# Antibody edits at the interface with a YCII-related domain

The target was a YCII-related domain-containing protein from Volucribacter.

Target sequence: MFLINITVKAQMSKQQQQALLPSHVAWIQKYIEQGVLVLAGPYTDTLQPSGLVIANVANRAELEKVLAEDSFYPDLADYQINEFNLKFVTPISSLKTA

Starting Fv, with heavy chain (HC) and light chain (LC) each numbered sequentially: VH: EVQLVESGGGLVQPGGSLRLSCAASGFTFSNNRMHWVRQAPGKGLEWVAGIYLKVGITYYADSVKGRFTISADTSKNTAYLQMNSLRAEDTAVYYCARVAIGRPIGLDYWGQGTLVTVSS VL: DIQMTQSPSSLSASVGDRVTITCRASQDVRSRLAWYQQKPGKAPKLLISWASDLQSGVPSRFSGSGSGTDFTLTISSLQPEDFATYYCQQGWRYPRTFGQGTKVEIK

Predicted complex (target, then binder):
């Protein structure tokens, strides 16, 4: 599985960010529905607009194809990628959502 | 059907100016990325400039920075290349092209090109 | 800037031959590489995106491979209509850059 930290570039104006946000949300919703993304959310305590995405894909090459559909990719946000093994997970019904 | 039609090429003296137009149809222009690519006579392809229309972000080759300006009018579905301080080495066929939708690498549709000749 | 170097700069081959063109990037470009075909007097045509993804309507005799810095375009059985110049282009960083081209001539 992969953790992706997505941080919008500082050069992006608020208006430019708002212009791309609907497509970015639609990209998340598309891949959440397919089970390719399993979790996503914005950070609430960062200076730059940023968030995390957790992907369940076979390898980094497949992940890059999923990320390439994001409206900010590749140069309007920073995508920091870490691979991890899922060891512990709580039942979905116990998660607090906004 | 996707179509791109360039216009505005011609003969111009060194130091002169010219504006190229790229009329687009058959796709959602305002959500796309558009590039200009040129080809000098008997030479290879050279990328010139790009624009991401949804956010107005522009990119330029070093050879044209400060002299060329890419822009667009989304109400007219038209991209522009304003070329100032023209030099003999700017002589080329200029193509406009669309960046592939979805996974944005590669230029999937090209216009027919317009010739710019810079001659003293 | 990322320099793209194609090899060979030209070749001659017979109909039915397997043709291989290479493209080397001066820096890692991941898989963000495109291949184009250009016939004399025409605009370039996109053949392959994402190093290996064949564009719709492109014959299956065309294939691409590679990642990072080394890429290959292959024509498995050369046809008369494949007489053209072929270009690679990196799509990783701005400015976008093309290879210098490979001219394929039919014997």

All structures and effects on binding described here came from a predictive model, and none was measured in a laboratory.

## The light-chain rim and the target loop around Pro74

The first design, LC R30K/G91S, outperformed the starting antibody in silico. Neither position held a steady contact with the target before or after editing. Elsewhere, LC Trp92 came to rest against target Pro74, while HC Arg33 lost its hydrogen bond to the backbone of target Tyr73. Any benefit was probably indirect, perhaps through the shape of CDR-L3. This design became the template, the running best on which further edits were made.

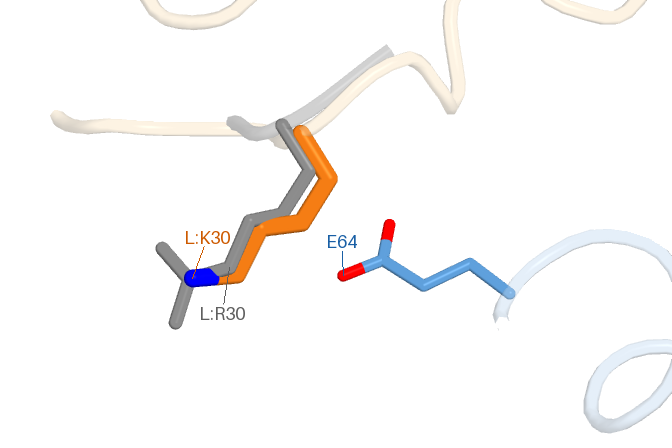
LC R30K near target Glu64, with the old side chain in gray, the new one in orange and the target in blue. The close-ups each come from a single predicted structure, whose polar contacts are dashed; the description keeps to bonds found in a majority of the models.

Predicted affinity was lower for HC I57R/LC W92R. In CDR-H2, Ile57 had lain against target Met12, Gln16 and Leu76, whereas arginine kept only Leu76. LC Arg92 gave up the tryptophan's contact with target Pro74. Both edits put a charge where a hydrophobic side chain had been packing, so either could have been responsible, and neither was kept.

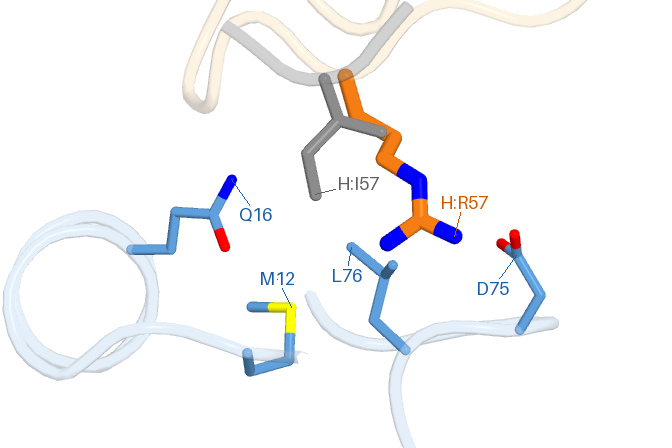
HC I57R with target Met12, Gln16, Asp75 and Leu76.

HC P104V/LC K30F left predicted affinity essentially unchanged, and the template stood. HC Pro104 in CDR-H3 had only grazed target Ala68, and neither new side chain found a stable partner. HC Arg103 exchanged its hydrogen bond to the backbone of target Lys65 for a salt bridge with Glu62, so shifts elsewhere may have balanced out.

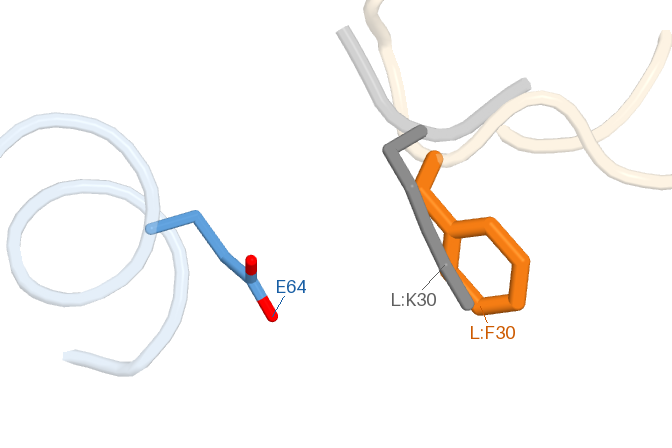
LC K30F beside target Glu64.

## The heavy-chain loops and the target helices

A large predicted loss followed HC I57L/R103L. Arg103 in CDR-H3 had formed a salt bridge with target Glu69 and a hydrogen bond to the backbone of Lys65. Leucine could make neither, although it still leaned on Lys65 and Ala68. HC Leu57 retained target Leu76 but lost Met12 and Gln16. The missing polar bonds were a plausible cause, but could not be separated from the reduced packing.

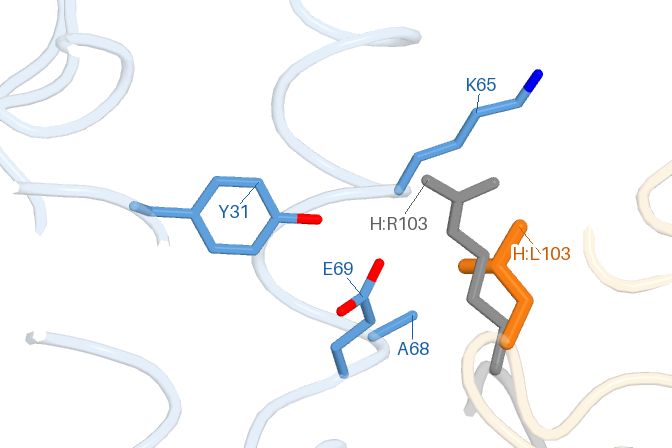
HC R103L among target Tyr31, Lys65, Ala68 and Glu69.

The design combining HC R33N/I57L/G102A with LC D53Q greatly underperformed the template in silico. It could not be placed reliably on the target, so its new contacts were unknown. In the template, LC Asp53 of CDR-L2 had paired with target Lys65, a salt bridge that neutral glutamine could not reproduce. HC Arg33 and Gly102 had touched the target only lightly.

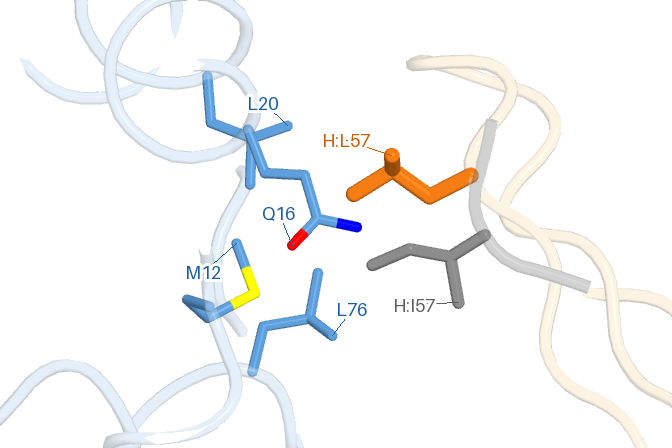
HC I57L with target Met12, Gln16, Leu20 and Leu76.

HC Y52V/V55A/Y59V with LC D53R was expected to be a much weaker binder, and its binding mode was uncertain. HC Tyr52 and Val55 had together covered target Gln16, Leu20 and Leu76, while HC Tyr59 had hydrogen-bonded to Asp75. Smaller side chains probably left this largely nonpolar patch poorly covered. The LC edit also put a positive charge at a position that had faced target Lys65.

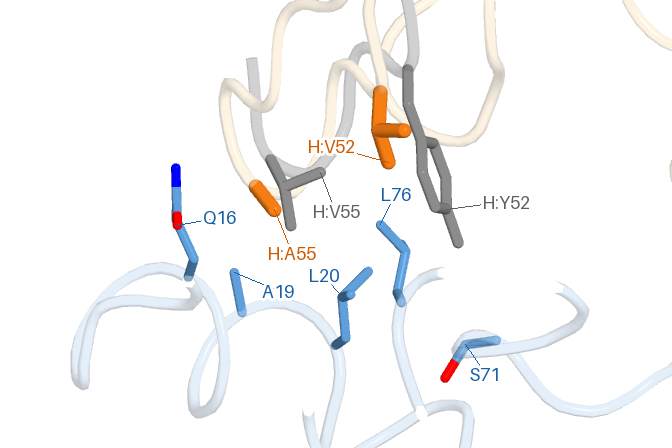
HC Y52V/V55A with target Gln16, Ala19, Leu20, Ser71 and Leu76.

The combination of HC K54I/I57T and LC R32W/Y94N was computed to be strongly unfavorable and gave no dependable complex. HC Lys54 had rested on target Ala19 and Leu20, and LC Arg32 of CDR-L1 on Tyr73 and Pro74, a reminder that long charged side chains also supply packing surface. Changing their shapes, or shortening HC Ile57, may have spoiled the fit.

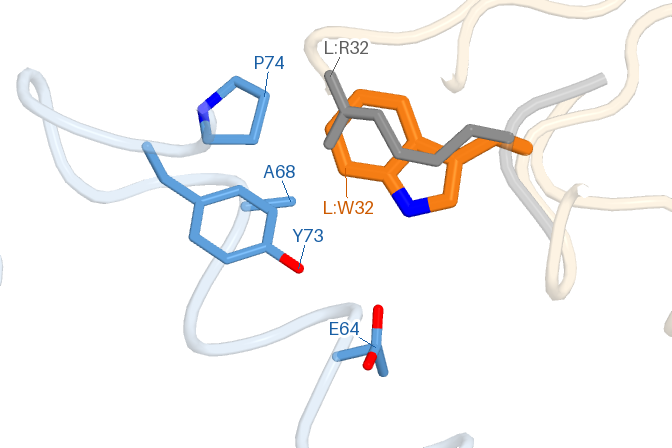
LC R32W with target Glu64, Ala68, Tyr73 and Pro74.

For HC R103E/LC D53L, predicted affinity was far lower. No reliable arrangement emerged, but the template's contacts suggested a reason. Glutamate brought a negative charge to the position that had paired with target Glu69, and leucine removed the charge that had paired with target Lys65.

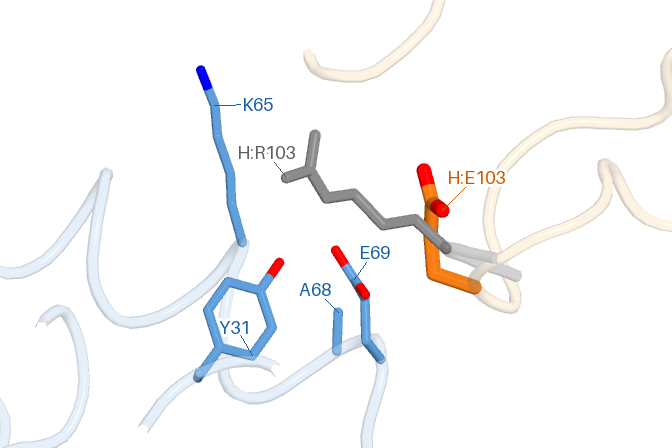
HC R103E with target Tyr31, Lys65, Ala68 and Glu69.

HC R33N/Y52W also produced a large predicted loss, with the antibody's placement unresolved. HC Tyr52 had sat against target Leu20 and Leu76 and hydrogen-bonded to the backbone of Ser71. Tryptophan, bulkier and lacking the hydroxyl, may not have suited that site, although the CDR-H1 edit R33N could also have contributed. The template therefore still carried only LC R30K/G91S.

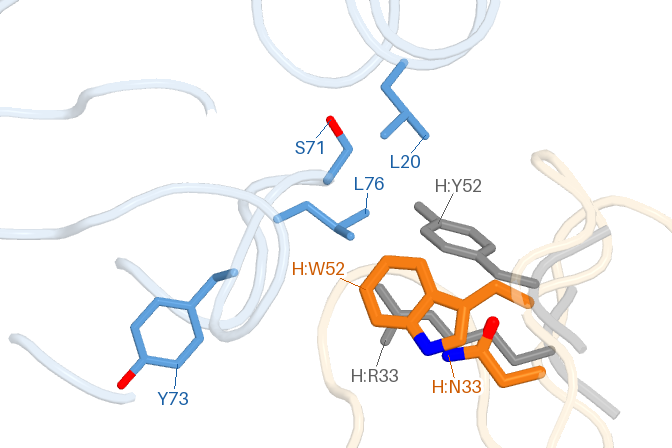
HC R33N/Y52W with target Leu20, Ser71, Tyr73 and Leu76.

## CDR-L2 and CDR-H3 around target Lys65 and Glu69

LC W50Q/S52D gave a predicted gain and became the template. Trp50 had spanned target Glu64, Lys65 and Ala68, and glutamine kept only Lys65. However, LC Asp52 formed a salt bridge with that lysine, where serine had made no lasting contact. LC Tyr94 and Arg96 also engaged target Asp75, the latter through a salt bridge. The added charge pairing may have outweighed the reduced packing and the hydrogen bonds lost from HC Tyr52 and Tyr59.

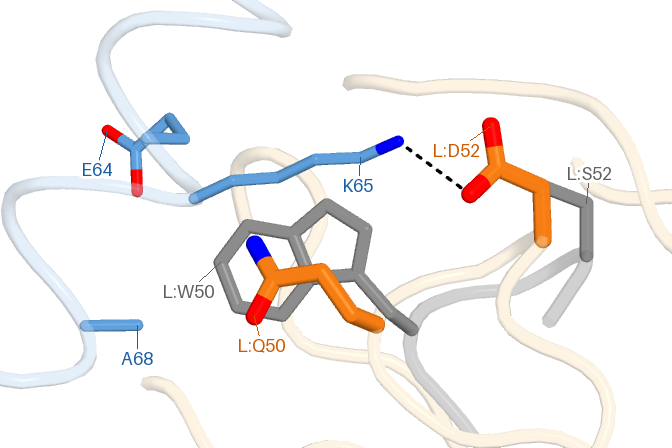
LC W50Q/S52D with target Glu64, Lys65 and Ala68.

HC G102Y with LC S31G/R32Y/R96Y underperformed this template in silico by a wide margin, and its contacts could not be assigned with confidence. Tyrosine at LC 96 could not keep the salt bridge to target Asp75. A large ring in place of HC Gly102, which had lain close to target Ala68 and Glu69, may also have crowded the helix.

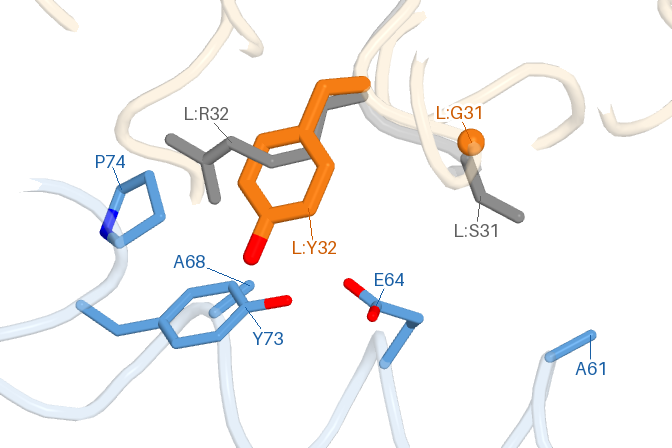
LC S31G/R32Y, superimposed on the template's pose, with target Ala61, Glu64, Ala68, Tyr73 and Pro74.

HC R103P/LC Q50W was computed to be highly unfavorable. Proline touched target Ala68 and Glu69 but lacked the arginine's salt bridge and hydrogen bond. The restored tryptophan regained target Glu64 and Ala68, while LC Asp52 lost its pairing with Lys65. Recovered packing, and hydrogen bonds regained elsewhere, apparently did not compensate.

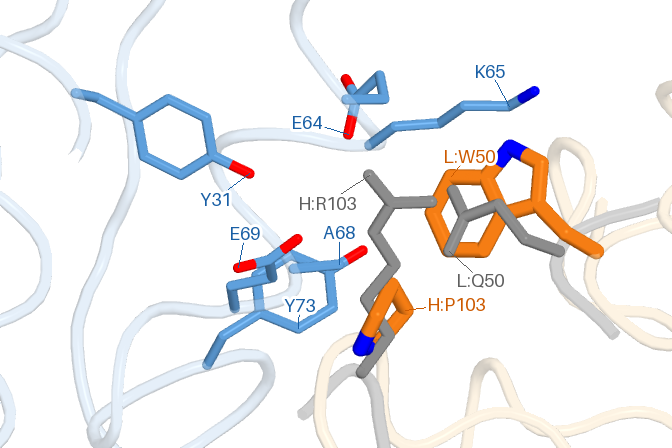
HC R103P/LC Q50W with target Glu64, Lys65, Ala68, Glu69 and Tyr73.

With HC R103K/I105L, predicted affinity was again far lower. Lysine preserved the charge but merely rested against target Glu69, without the salt bridge or the backbone hydrogen bond to Lys65. HC position 105 brushed target Ala68 with either side chain, and LC Arg96 lost its bridge to Asp75. This suggested that arginine's reach and guanidinium group mattered beyond charge, although the edit was not tested alone.

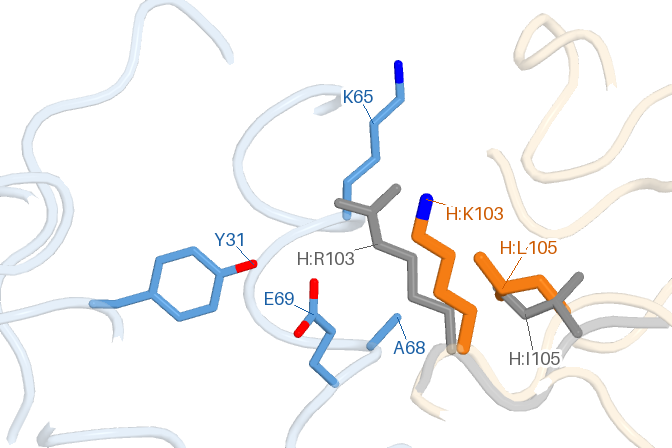
HC R103K/I105L with target Tyr31, Lys65, Ala68 and Glu69.

The design bearing HC I57E/R103Y and LC D52G/Y94F was expected to be a far weaker binder. It had no well-defined position on the target. The edits removed side chains that had formed salt bridges with target Glu69 and Lys65 and put an acid where isoleucine had met Leu76, any of which might have been costly.

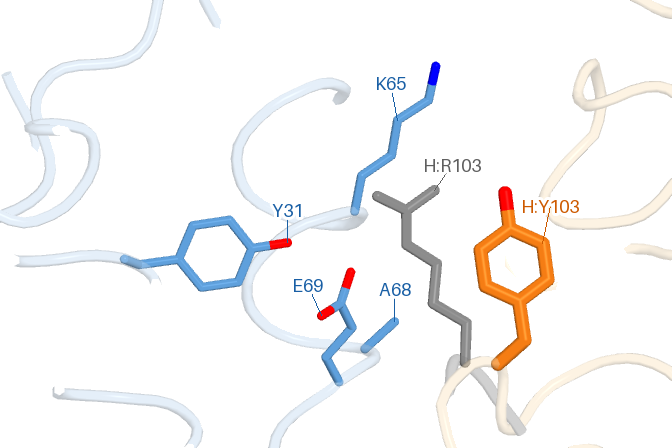
HC R103Y, superimposed on the template's pose, with target Tyr31, Lys65, Ala68 and Glu69.

## The edge of CDR-H2 and the light chain near target Glu64

HC K54L/LC S31R brought a large predicted loss and was not carried forward. HC Leu54 stayed against target Leu20 but lost the lysine's hydrogen bond to Ser23. LC Arg31 made fuller contact with target Ala61 than serine had, and added a backbone hydrogen bond to Glu64. These modest changes did not explain the size of the loss.

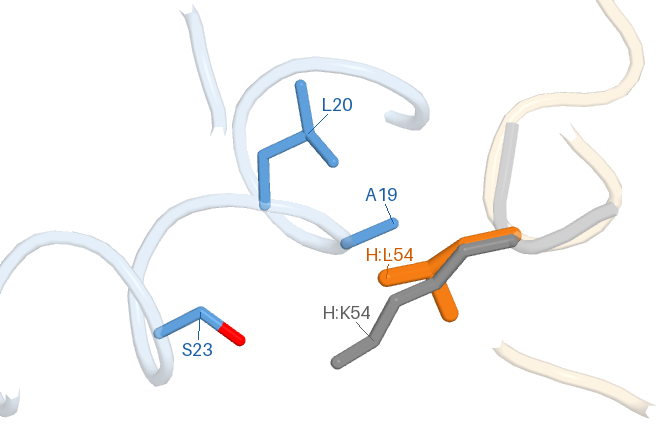
HC K54L with target Ala19, Leu20 and Ser23.

Predicted affinity was higher for HC Y59N with LC S31L/R32L/Q50M, and all of these edits entered the template. LC Leu31 lay along target Ala61, Glu64 and Lys65, with a backbone hydrogen bond to Glu64. LC Leu32 preserved the contacts with target Tyr73 and Pro74, and LC Met50 reached Ala68 as well as Lys65. HC Tyr59 had by then only skimmed the target, and asparagine made no steady contact, while HC Tyr52 regained its bond to target Ser71. Better nonpolar coverage of the helix was a likely explanation, though no single edit could be credited.

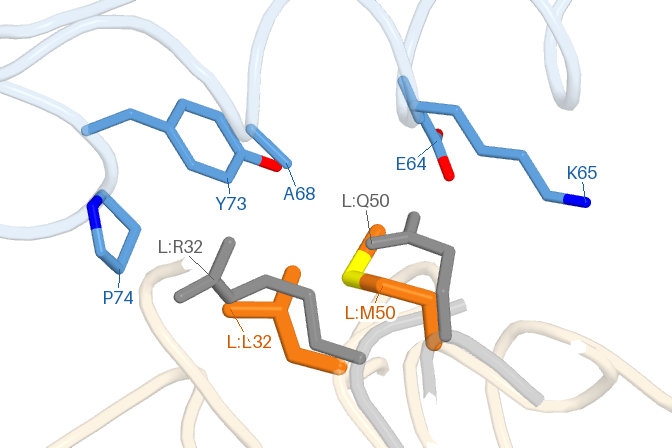
LC R32L/Q50M with target Glu64, Lys65, Ala68, Tyr73 and Pro74.

HC G102A/LC K30R was computed to be about neutral and was not adopted. Alanine, like glycine, made only glancing contact with target Ala68 and Glu69. LC Arg30 settled more closely on target Glu64 than lysine had, without evident benefit.

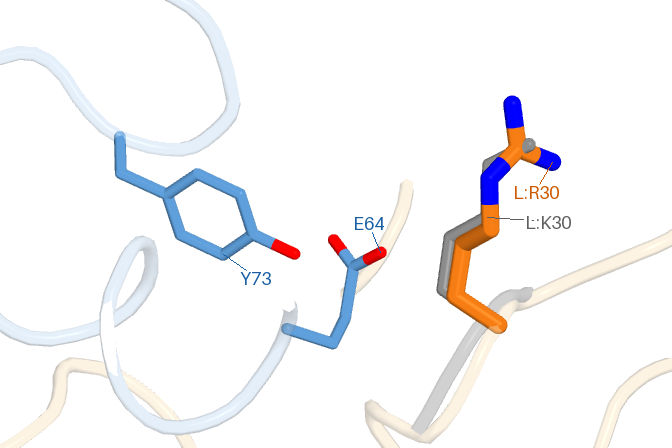
LC K30R with target Glu64 and Tyr73.

LC M50W/D53G underperformed the template in silico. Tryptophan added contacts with target Glu64 and Tyr73, but glycine abolished the Asp53 salt bridge to target Lys65, and LC Leu31 also lost touch with that lysine. A broader aromatic surface apparently did not make up for the lost charge pair.

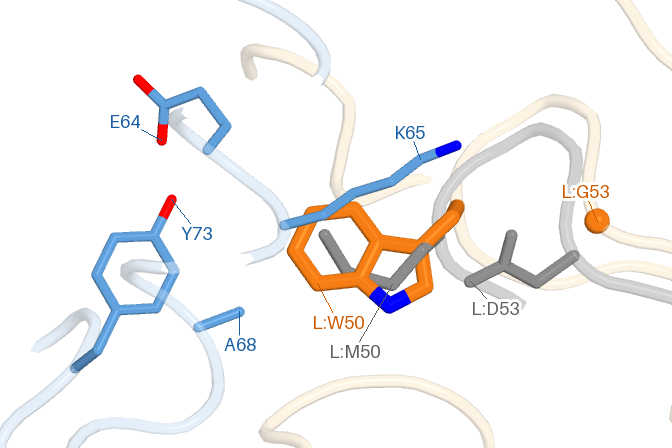
LC M50W/D53G with target Glu64, Lys65, Ala68 and Tyr73.

## The interface as a whole

The best design carried HC Y59N and LC R30K/S31L/R32L/W50M/S52D/G91S. It was expected to be a far stronger binder than the starting antibody, and its interface was modelled with confidence.

Final sequence: VH: EVQLVESGGGLVQPGGSLRLSCAASGFTFSNNRMHWVRQAPGKGLEWVAGIYLKVGITNYADSVKGRFTISADTSKNTAYLQMNSLRAEDTAVYYCARVAIGRPIGLDYWGQGTLVTVSS VL: DIQMTQSPSSLSASVGDRVTITCRASQDVKLLLAWYQQKPGKAPKLLISMADDLQSGVPSRFSGSGSGTDFTLTISSLQPEDFATYYCQQSWRYPRTFGQGTKVEIK

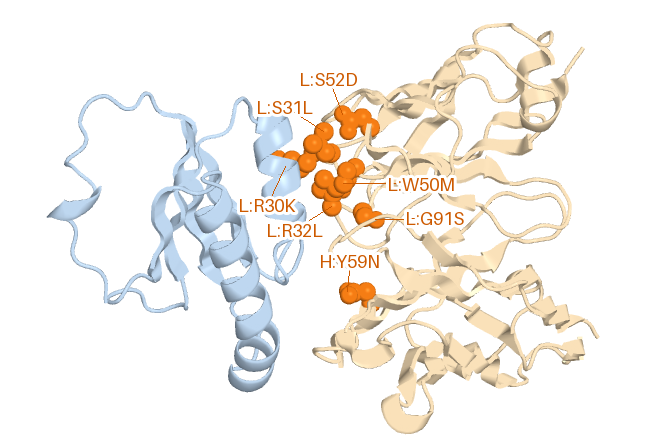
The final complex, with the target in pale blue, the binder in pale orange and side chains that differ from the start as orange spheres.

Because every design combined edits, the preferences at single positions remained inferences. The predictions favored acidic side chains at LC 52 and 53 facing target Lys65, flanked by medium-sized nonpolar residues, LC Leu31 and Met50, along the same helix. At the target loop, they favored LC Leu32 and Trp92 against Tyr73 and Pro74, and LC Tyr94 and Arg96 against Asp75. In CDR-H2, they favored retaining Tyr52, Lys54, Val55 and Ile57 over target Gln16, Ala19, Leu20 and Leu76.

Arginine also appeared preferable at HC 103. Every design that replaced it suffered a large predicted loss, although it was not among the final model's steady contacts. The changes to avoid, on these predictions, were removing or reversing the charges that had faced target Lys65, Glu69 and Asp75, shrinking or charging the hydrophobic CDR-H2 residues, and relying on extra aromatic bulk in place of a salt bridge.